# Editing a nanobody against a NifU-like domain protein

The target is a NifU-like domain protein from an unclassified Planctomycetota bacterium, and its sequence here may be just one domain. The site centres on a helix, with neighbouring loops and part of another helix alongside.

Target sequence: MKWSWWPFGRRRVATGDPARVAQAEAVLAELRPRFRADGGDVTLLGVDGGRVRVELRGACRSCAASVLTLKGALEPRLREQLDWFERLDS

Starting nanobody: EVQLVESGGGLVQAGESLRLSCAASGSLGPIYVVGWYRQPPGKQREGVAAISHIDITAYAESVKGRFAISKANAKNTVYLQMNSLRPEDTAVYYCKVDLPRSSYWGQGTQVTVSS

Co-folded model of the target and the binder:
Amino acid sequence: MKWSWWPFGRRRVATGDPARVAQAEAVLAELRPRFRADGGDVTLLGVDGGRVRVELRGACRSCAASVLTLKGALEPRLREQLDWFERLDS
Amino acid sequence: EVQLVESGGGLVQAGESLRLSCAASGSLGPIYVVGWYRQPPGKQREGVAAISHIDITAYAESVKGRFAISKANAKNTVYLQMNSLRPEDTAVYYCKVDLPRSSYWGQGTQVTVSS
């Protein structure tokens, strides 16, 4: 039995192997508070083979130049935790 | 080493429900994902549903809204509730656990859905 909070509609659902999606999402969830503290957010779009696709959203005045820095925090963490990981696409 | 034992498979009619269980022989540690895969007759194994150590779930599009994955940490057991079953859900269902440096498969349990 599972309770669901996904009432409808507009929310995109990450595509790919469910296990790899869940693994990638757990890594993102670990870092998401930090992204949000910097005025941004990250959304998992999907996993294709070893490729993790994300959308980086939001910006603060200093974050436009530091999107590469946020990706730089995320990619090593993905590589550390996911043995199938090859690259991060944004 | 982790051993996984699936149970709960069987023969059912379309529209009925089944609940699969995957029991792990030992502690999975603090970081893991448990997934269900299936291999339909004559096809490659495909992912069905997964749940992480922090209860993040994901589903294949073909089963979303019909299947629900859950876990009982005290029993080292993960469940797959399969509702509104269809003949195309017929497959051998496998449990897999992914740990940071290793993964383990169960032996599989047959699910057959007749029309």
């Amino acid at each position: 039995m599972k309770w669901s909070w996904w009432p409808f509609g507009r929310r995109r659902v990450a595509t790919g192997d469910p296990a790899r999606v869940a693994q990638a999402e757990a890594v993102l969830a670990e870092l998401r508070p930090r992204f949000r503290a910097d005025g941004g957010d990250v959304t998992l779009l999907g996993v294709d083979g070893g490729r993790v696709r994300v959308e980086l959203r939001g910006a603060c005045r200093s974050c436009a130049a530091s999107v590469l820095t946020l990706k730089g925090a995320l990619e090593p963490r993905l590589r550390e935790q996911l043995d199938w990981f090859e690259r991060l696409d944004s | 080493e982790v051993q996984l034992v699936e149970s709960g498979g069987g023969l059912v009619q379309a529209g009925e429900s089944l609940r699969l269980s995957c029991a792990a022989s030992g502690s999975l540690g603090p970081i893991y994902v448990v997934g269900w895969y299936r291999q339909p007759p004559g096809k490659q194994r495909e992912g069905v549903a997964a749940i992480s150590h922090i209860d993040i779930t994901a589903y294949a599009e073909s089963v979303k809204g019909r299947f629900a994955i859950s876990k009982a940490n005290a029993k080292n057991t993960v469940y797959l509730q399969m509702n509104s079953l269809r003949p195309e859900d017929t497959a051998v269902y496998y449990c897999k656990v992914d740990l940071p440096r290793s993964s383990y498969w169960g032996q599989g349990t047959q699910v057959t859905v007749s029309s």

Every structure and effect on binding described here is computed, not measured. Residues are numbered sequentially along each chain, not by an antibody scheme.

At the start, binder V33, A50 and A58 rest against the target's P18–Q23 stretch, while I54 and I56 lie farther along the helix, around target A26. In the binder's framework, Y37 hydrogen-bonds to target D17 and K64 meets target V13. Each mutant is made from the best design so far, called the parent, and compared with it.

## P100R

What does arginine do at CDR3 position 100? The mutant ranks worse. The proline only grazes target D83, yet with arginine the nanobody has no reliable pose. So faint a contact does not explain the result.

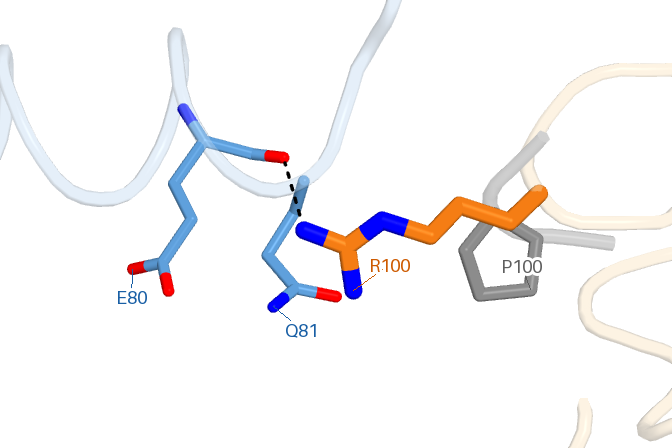
P100R near target E80 and Q81, with the old side chain gray, the new one orange and target residues blue. Here and below, any dashes link polar atoms that lie close in one sampled model; some don't hold up in repeat predictions, and the text doesn't count them.

## I56M/D98E

How does the nanobody take I56M in CDR2 with D98E in CDR3? The pair is predicted to destabilize the complex. I56 rests on target E25 and A26, and D98 brushes target A19 and Q23. Both replacements are longer and more flexible, but the mutant cannot be placed confidently, and their effects cannot be separated.

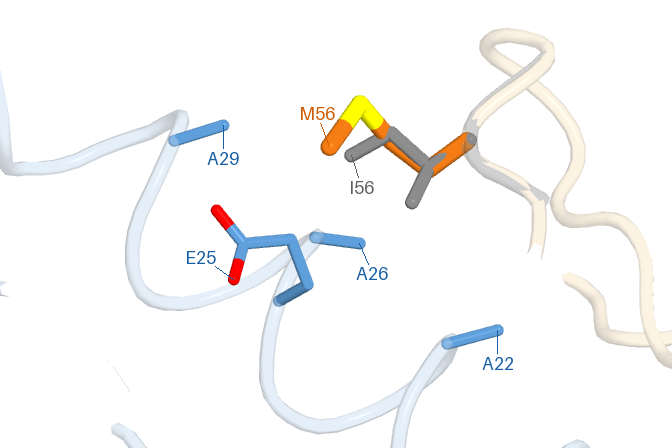
I56M, overlaid on the parent's pose, with target A22, E25, A26 and A29.

## A50I/P100K

What about isoleucine at CDR2 position 50 and lysine at 100? This scores below the parent. A50 sits against target P18 and A19, where a branched side chain may lack room, though losing the proline could also matter. No dependable pose emerges, and the starting design remains the parent.

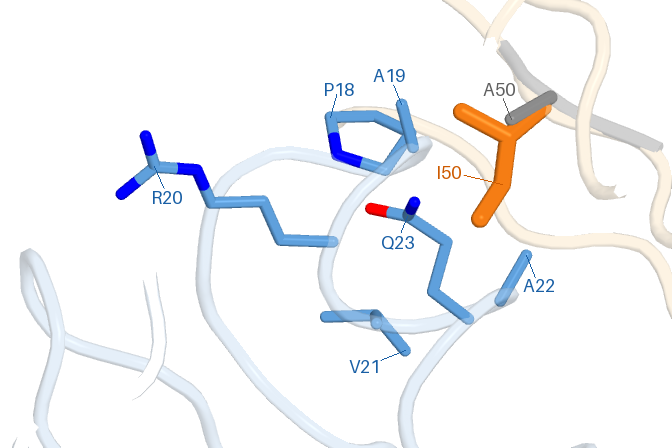
A50I, overlaid on the parent's pose, with target P18 through Q23.

## I31K/A58V

What follows from I31K in CDR1 and A58V in CDR2? The mutant is expected to be a much stronger binder and becomes the parent. I31 has no lasting target contact, whereas K31 forms a salt bridge with target E30, despite the like charge of target R77 nearby. V58 keeps alanine's packing on target P18 and V21 and extends it to A22. The pose shifts, and binder D98 settles against target Q23. Charge pairing and fuller nonpolar packing could both contribute.

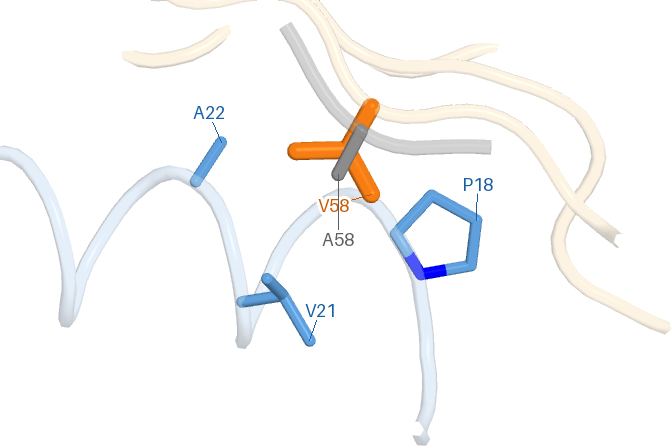
A58V with target P18, V21 and A22.

## P100R with K31 and V58

How does P100R fare in this parent? It ranks about the same and is not kept. The proline now grazes target Q81, and arginine makes only glancing contact with target E80, Q81 and D83, forming no salt bridge with either acid. Its earlier penalty evidently depends on the surrounding design.

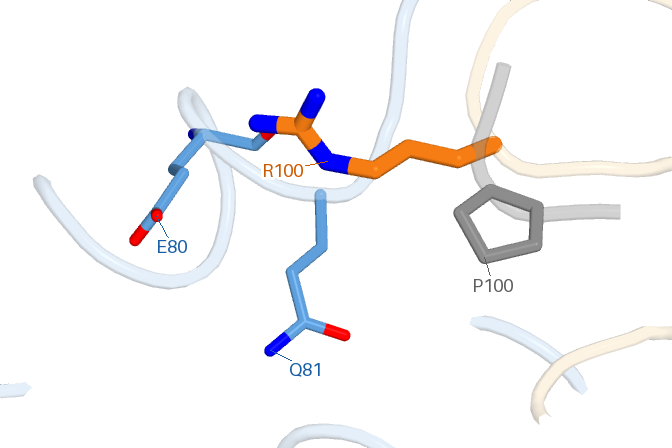
P100R with target E80 and Q81.

## K31Y/H53F

What happens with aromatic rings from K31Y and H53F? The mutant ranks far worse. Tyrosine lacks the charge that pairs K31 with target E30, while H53, in CDR2, hardly reaches target A26. The lost salt bridge is a plausible cause, but the pose is too uncertain to clear the phenylalanine.

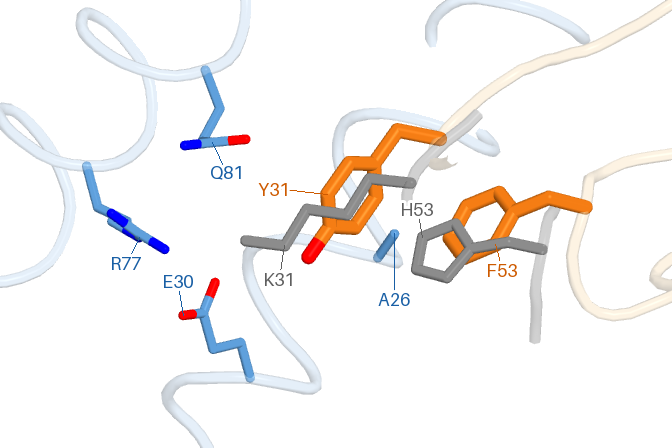
K31Y/H53F with target A26, E30, R77 and Q81.

## Y59R

Does arginine at CDR2 position 59 make a difference? The mutant scores level with the parent, which stays. Tyrosine and arginine both just skim target P18, suggesting that this side chain has little to do at the interface.

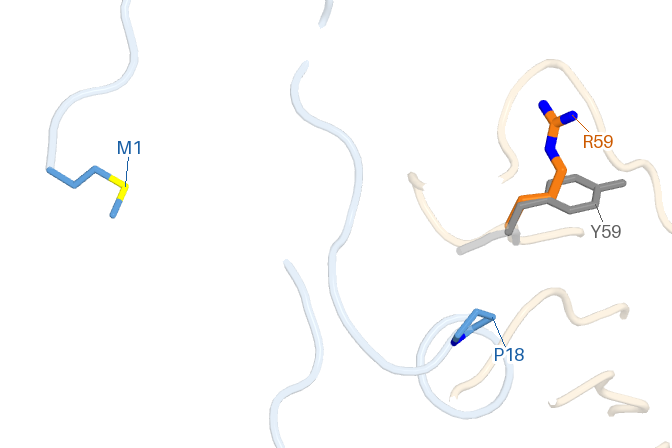
Y59R with target M1 and P18.

## K31R/I56W

What comes of combining K31R with I56W? They are predicted to destabilize the complex greatly. Arginine keeps the charge that suits target E30, though in a different shape. Tryptophan is far bulkier than the isoleucine lying on target E25 and A26 and may crowd the helix. With no trustworthy pose, it remains open whether arginine alone could stand in for lysine.

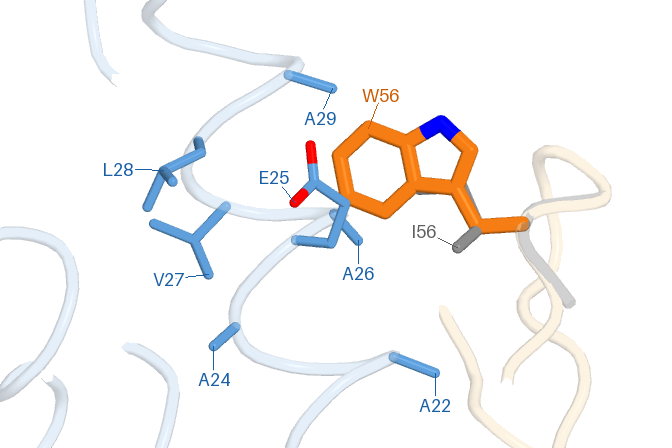
I56W, overlaid on the parent's pose, with target A22 and A24 through A29.

## K31W/P100L

How do the hydrophobic edits K31W and P100L compare? The mutant scores far below the parent and finds no convincing placement. Tryptophan cannot make lysine's salt bridge to target E30, and leucine replaces a proline only lightly touching target Q81. Since this parent tolerates arginine at 100, position 31 is the likelier cause.

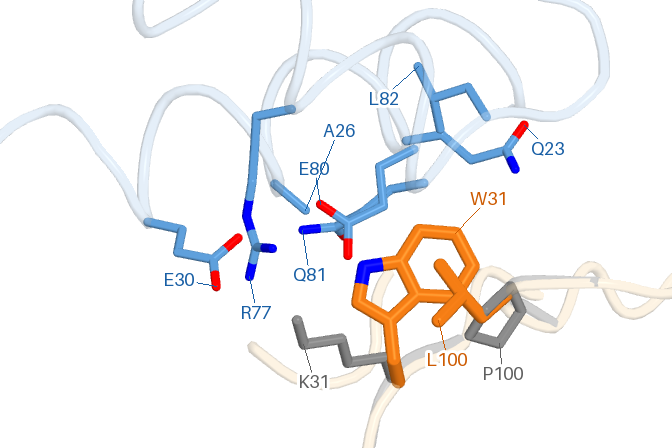
K31W/P100L, overlaid on the parent's pose, with target Q23, A26, E30, R77, E80, Q81 and L82.

## V33N/A50F

What is the effect of V33N in CDR1 with A50F? A much weaker binder is expected. V33 covers target A19, A22 and Q23, and A50 meets target P18 and A19. The mutant has no settled pose, perhaps because a polar amide and a large ring both suit this close, mostly nonpolar surface poorly.

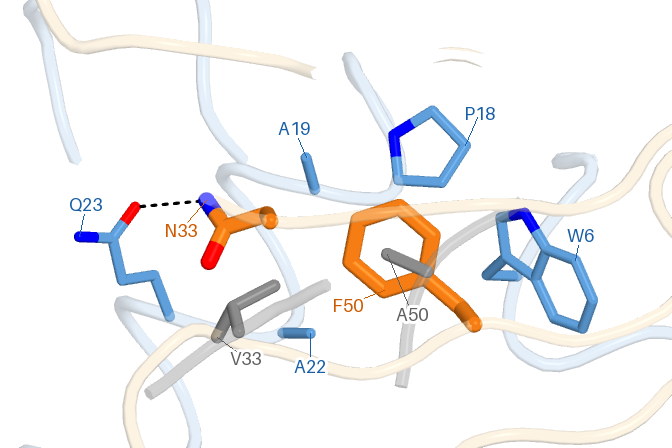
V33N/A50F with target W6, P18, A19, A22 and Q23.

## D98F

What does phenylalanine do in place of D98? It is predicted to stabilize the complex and is carried forward. Aspartate lies against target Q23 without a salt bridge, and the ring keeps that contact while also covering target A19. A nonpolar side chain probably suits this spot because it can pack without the cost of shielding a charge from water.

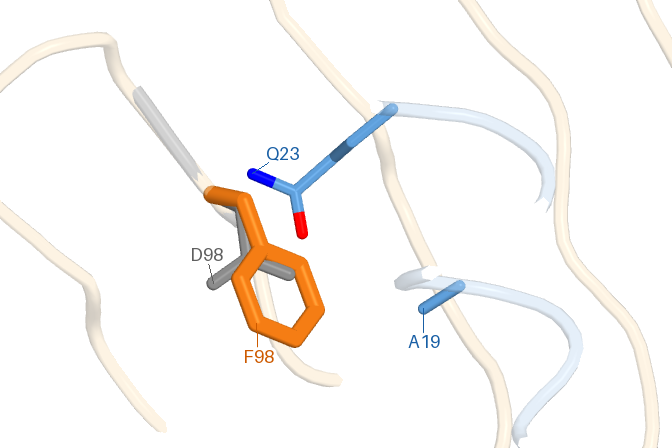
D98F with target A19 and Q23.

## I56T/F98L

Where do two smaller side chains, I56T and F98L, leave the design? It ranks better and becomes the parent. T56 gives up isoleucine's packing on target E25 and A26, only brushing E25. L98 keeps the ring's contacts with target A19 and Q23 and adds R20. Elsewhere, binder I54 regains target A26, the backbone of binder L99 hydrogen-bonds to target Q23, and binder P100 presses on target Q81. CDR3 seems to sit more snugly, though this mutant alone cannot show which edit is responsible.

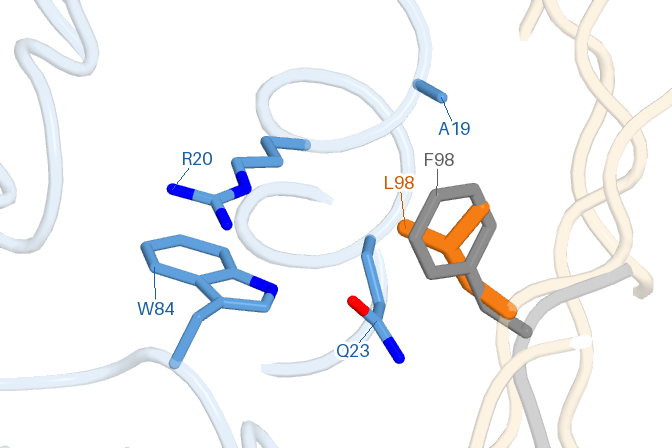
F98L with target A19, R20, Q23 and W84.

## S52N/R101E

What do S52N in CDR2 and R101E in CDR3 bring? The mutant ranks far worse, with no reliable pose. S52 scarcely meets target A22, and R101 scarcely meets target D83, so lost contacts explain little. Glutamate might be repelled by the acidic D83, or asparagine might crowd the helix.

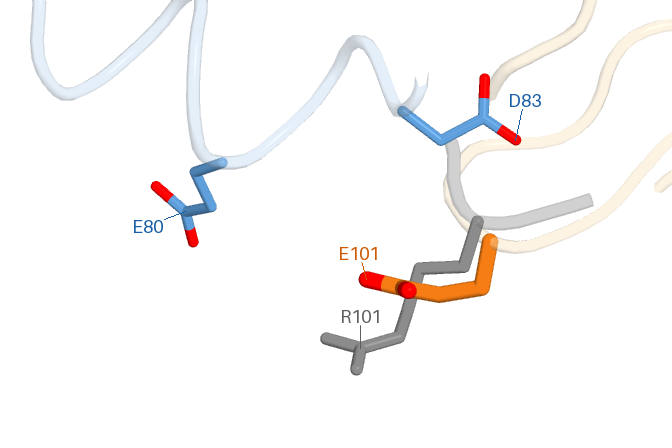
R101E, overlaid on the parent's pose, with target E80 and D83.

## A50F/V58D

How does A50F fare alongside V58D? Together they score far below the parent, and the nanobody cannot be positioned with confidence. Aspartate puts a charge where valine covers the nonpolar target residues P18, V21 and A22. Phenylalanine again adds bulk where alanine meets target P18 and A19. Either could spoil the fit.

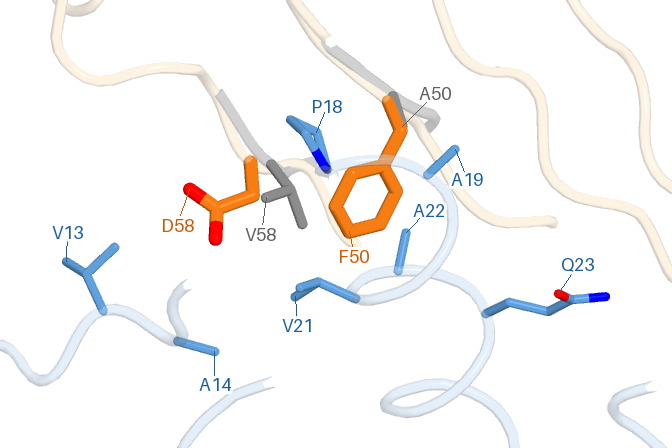
A50F/V58D, overlaid on the parent's pose, with target V13, A14, P18, A19, V21, A22 and Q23.

## L98F

What if phenylalanine returns to 98 while T56 stays? The mutant is expected to be a weaker binder. The ring reaches target A19 and Q23 but misses R20. Binder L99 loses its backbone hydrogen bond to target Q23, and binder P100 loses both its packing on target Q81 and a backbone-to-backbone hydrogen bond with target D83. This single edit shows that leucine is preferred here, probably because its smaller size lets CDR3 lie closer.

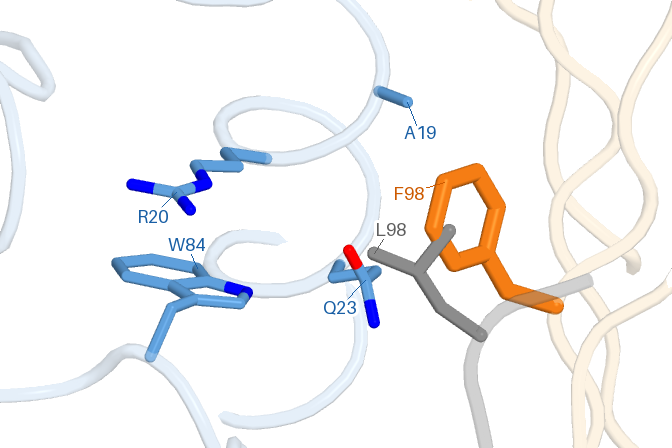
L98F with target A19, R20, Q23 and W84.

## K31G/S102R

What results from K31G with S102R in CDR3? The pair is predicted to destabilize the complex substantially. In the parent, K31 makes its salt bridge to target E30 and also hydrogen-bonds to and packs against target Q81, none of which glycine keeps. S102 has a backbone hydrogen bond to target D83, which R102 merely grazes. Binder L98 also loses target R20, and binder L99 its bond to target Q23. Both edits remove contacts, so both may contribute.

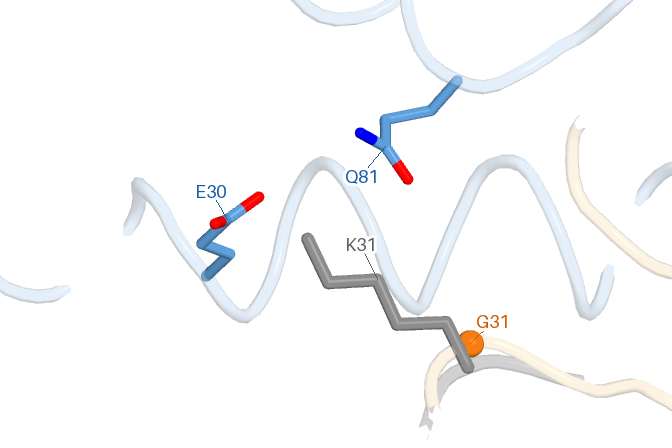
K31G with target E30 and Q81.

## K31G/P100G

And what about glycine at both 31 and 100? This ranks far worse, without a credible pose. The lysine that holds target E30 and Q81 is gone, as is the proline that rests on Q81 and bonds through its backbone to target D83. Glycine may also loosen the loops.

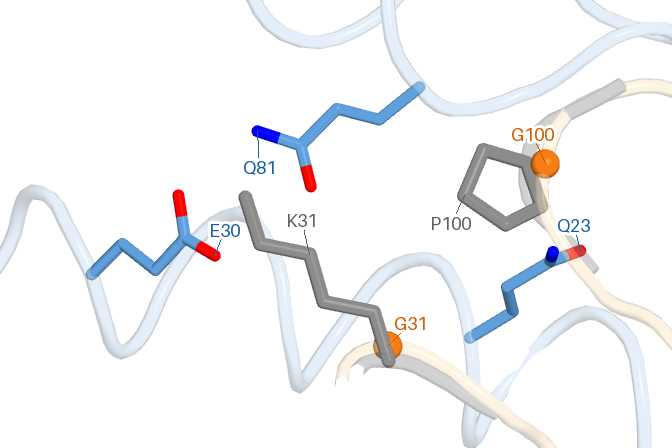
K31G/P100G, overlaid on the parent's pose, with target Q23, E30 and Q81.

## What this target wants

The best design overall carries I31K/I56T/A58V/D98L. It ranks far better than the start, and its interface is predicted with confidence.

Final nanobody: EVQLVESGGGLVQAGESLRLSCAASGSLGPKYVVGWYRQPPGKQREGVAAISHIDTTVYAESVKGRFAISKANAKNTVYLQMNSLRPEDTAVYYCKVLLPRSSYWGQGTQVTVSS

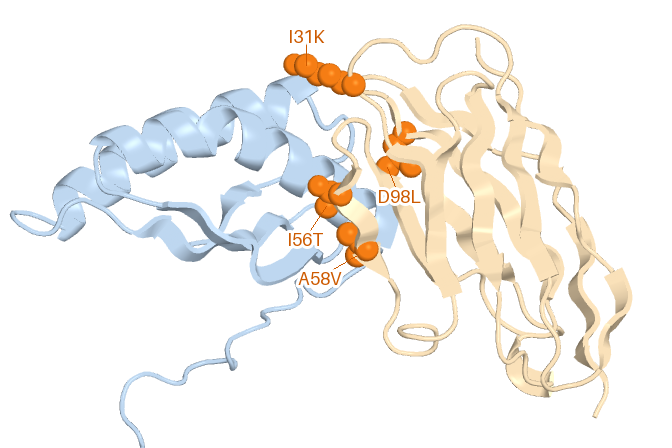
The whole final complex, with the target pale blue, the binder pale orange and side chains that differ from the start as orange spheres.

The predictions favor compact nonpolar side chains along the target's P18–A26 stretch: binder V33, A50, I54 and V58, with Y37 hydrogen-bonding to target D17. At binder position 98, facing target A19, R20 and Q23, they prefer leucine to phenylalanine and phenylalanine to aspartate. In the leucine design, the CDR3 backbone bonds to target Q23 and D83, and binder P100 rests on target Q81.

They also favor lysine at binder position 31, reaching target E30 and Q81. Every mutant that replaces it ranks far worse, although each carries a second edit. Threonine is accepted at 56, and 59 tolerates arginine.

Other changes the predictions discourage, also seen only in pairs, are bulk at binder positions 50 and 56, a polar residue at 33, and acids at 58 and 101.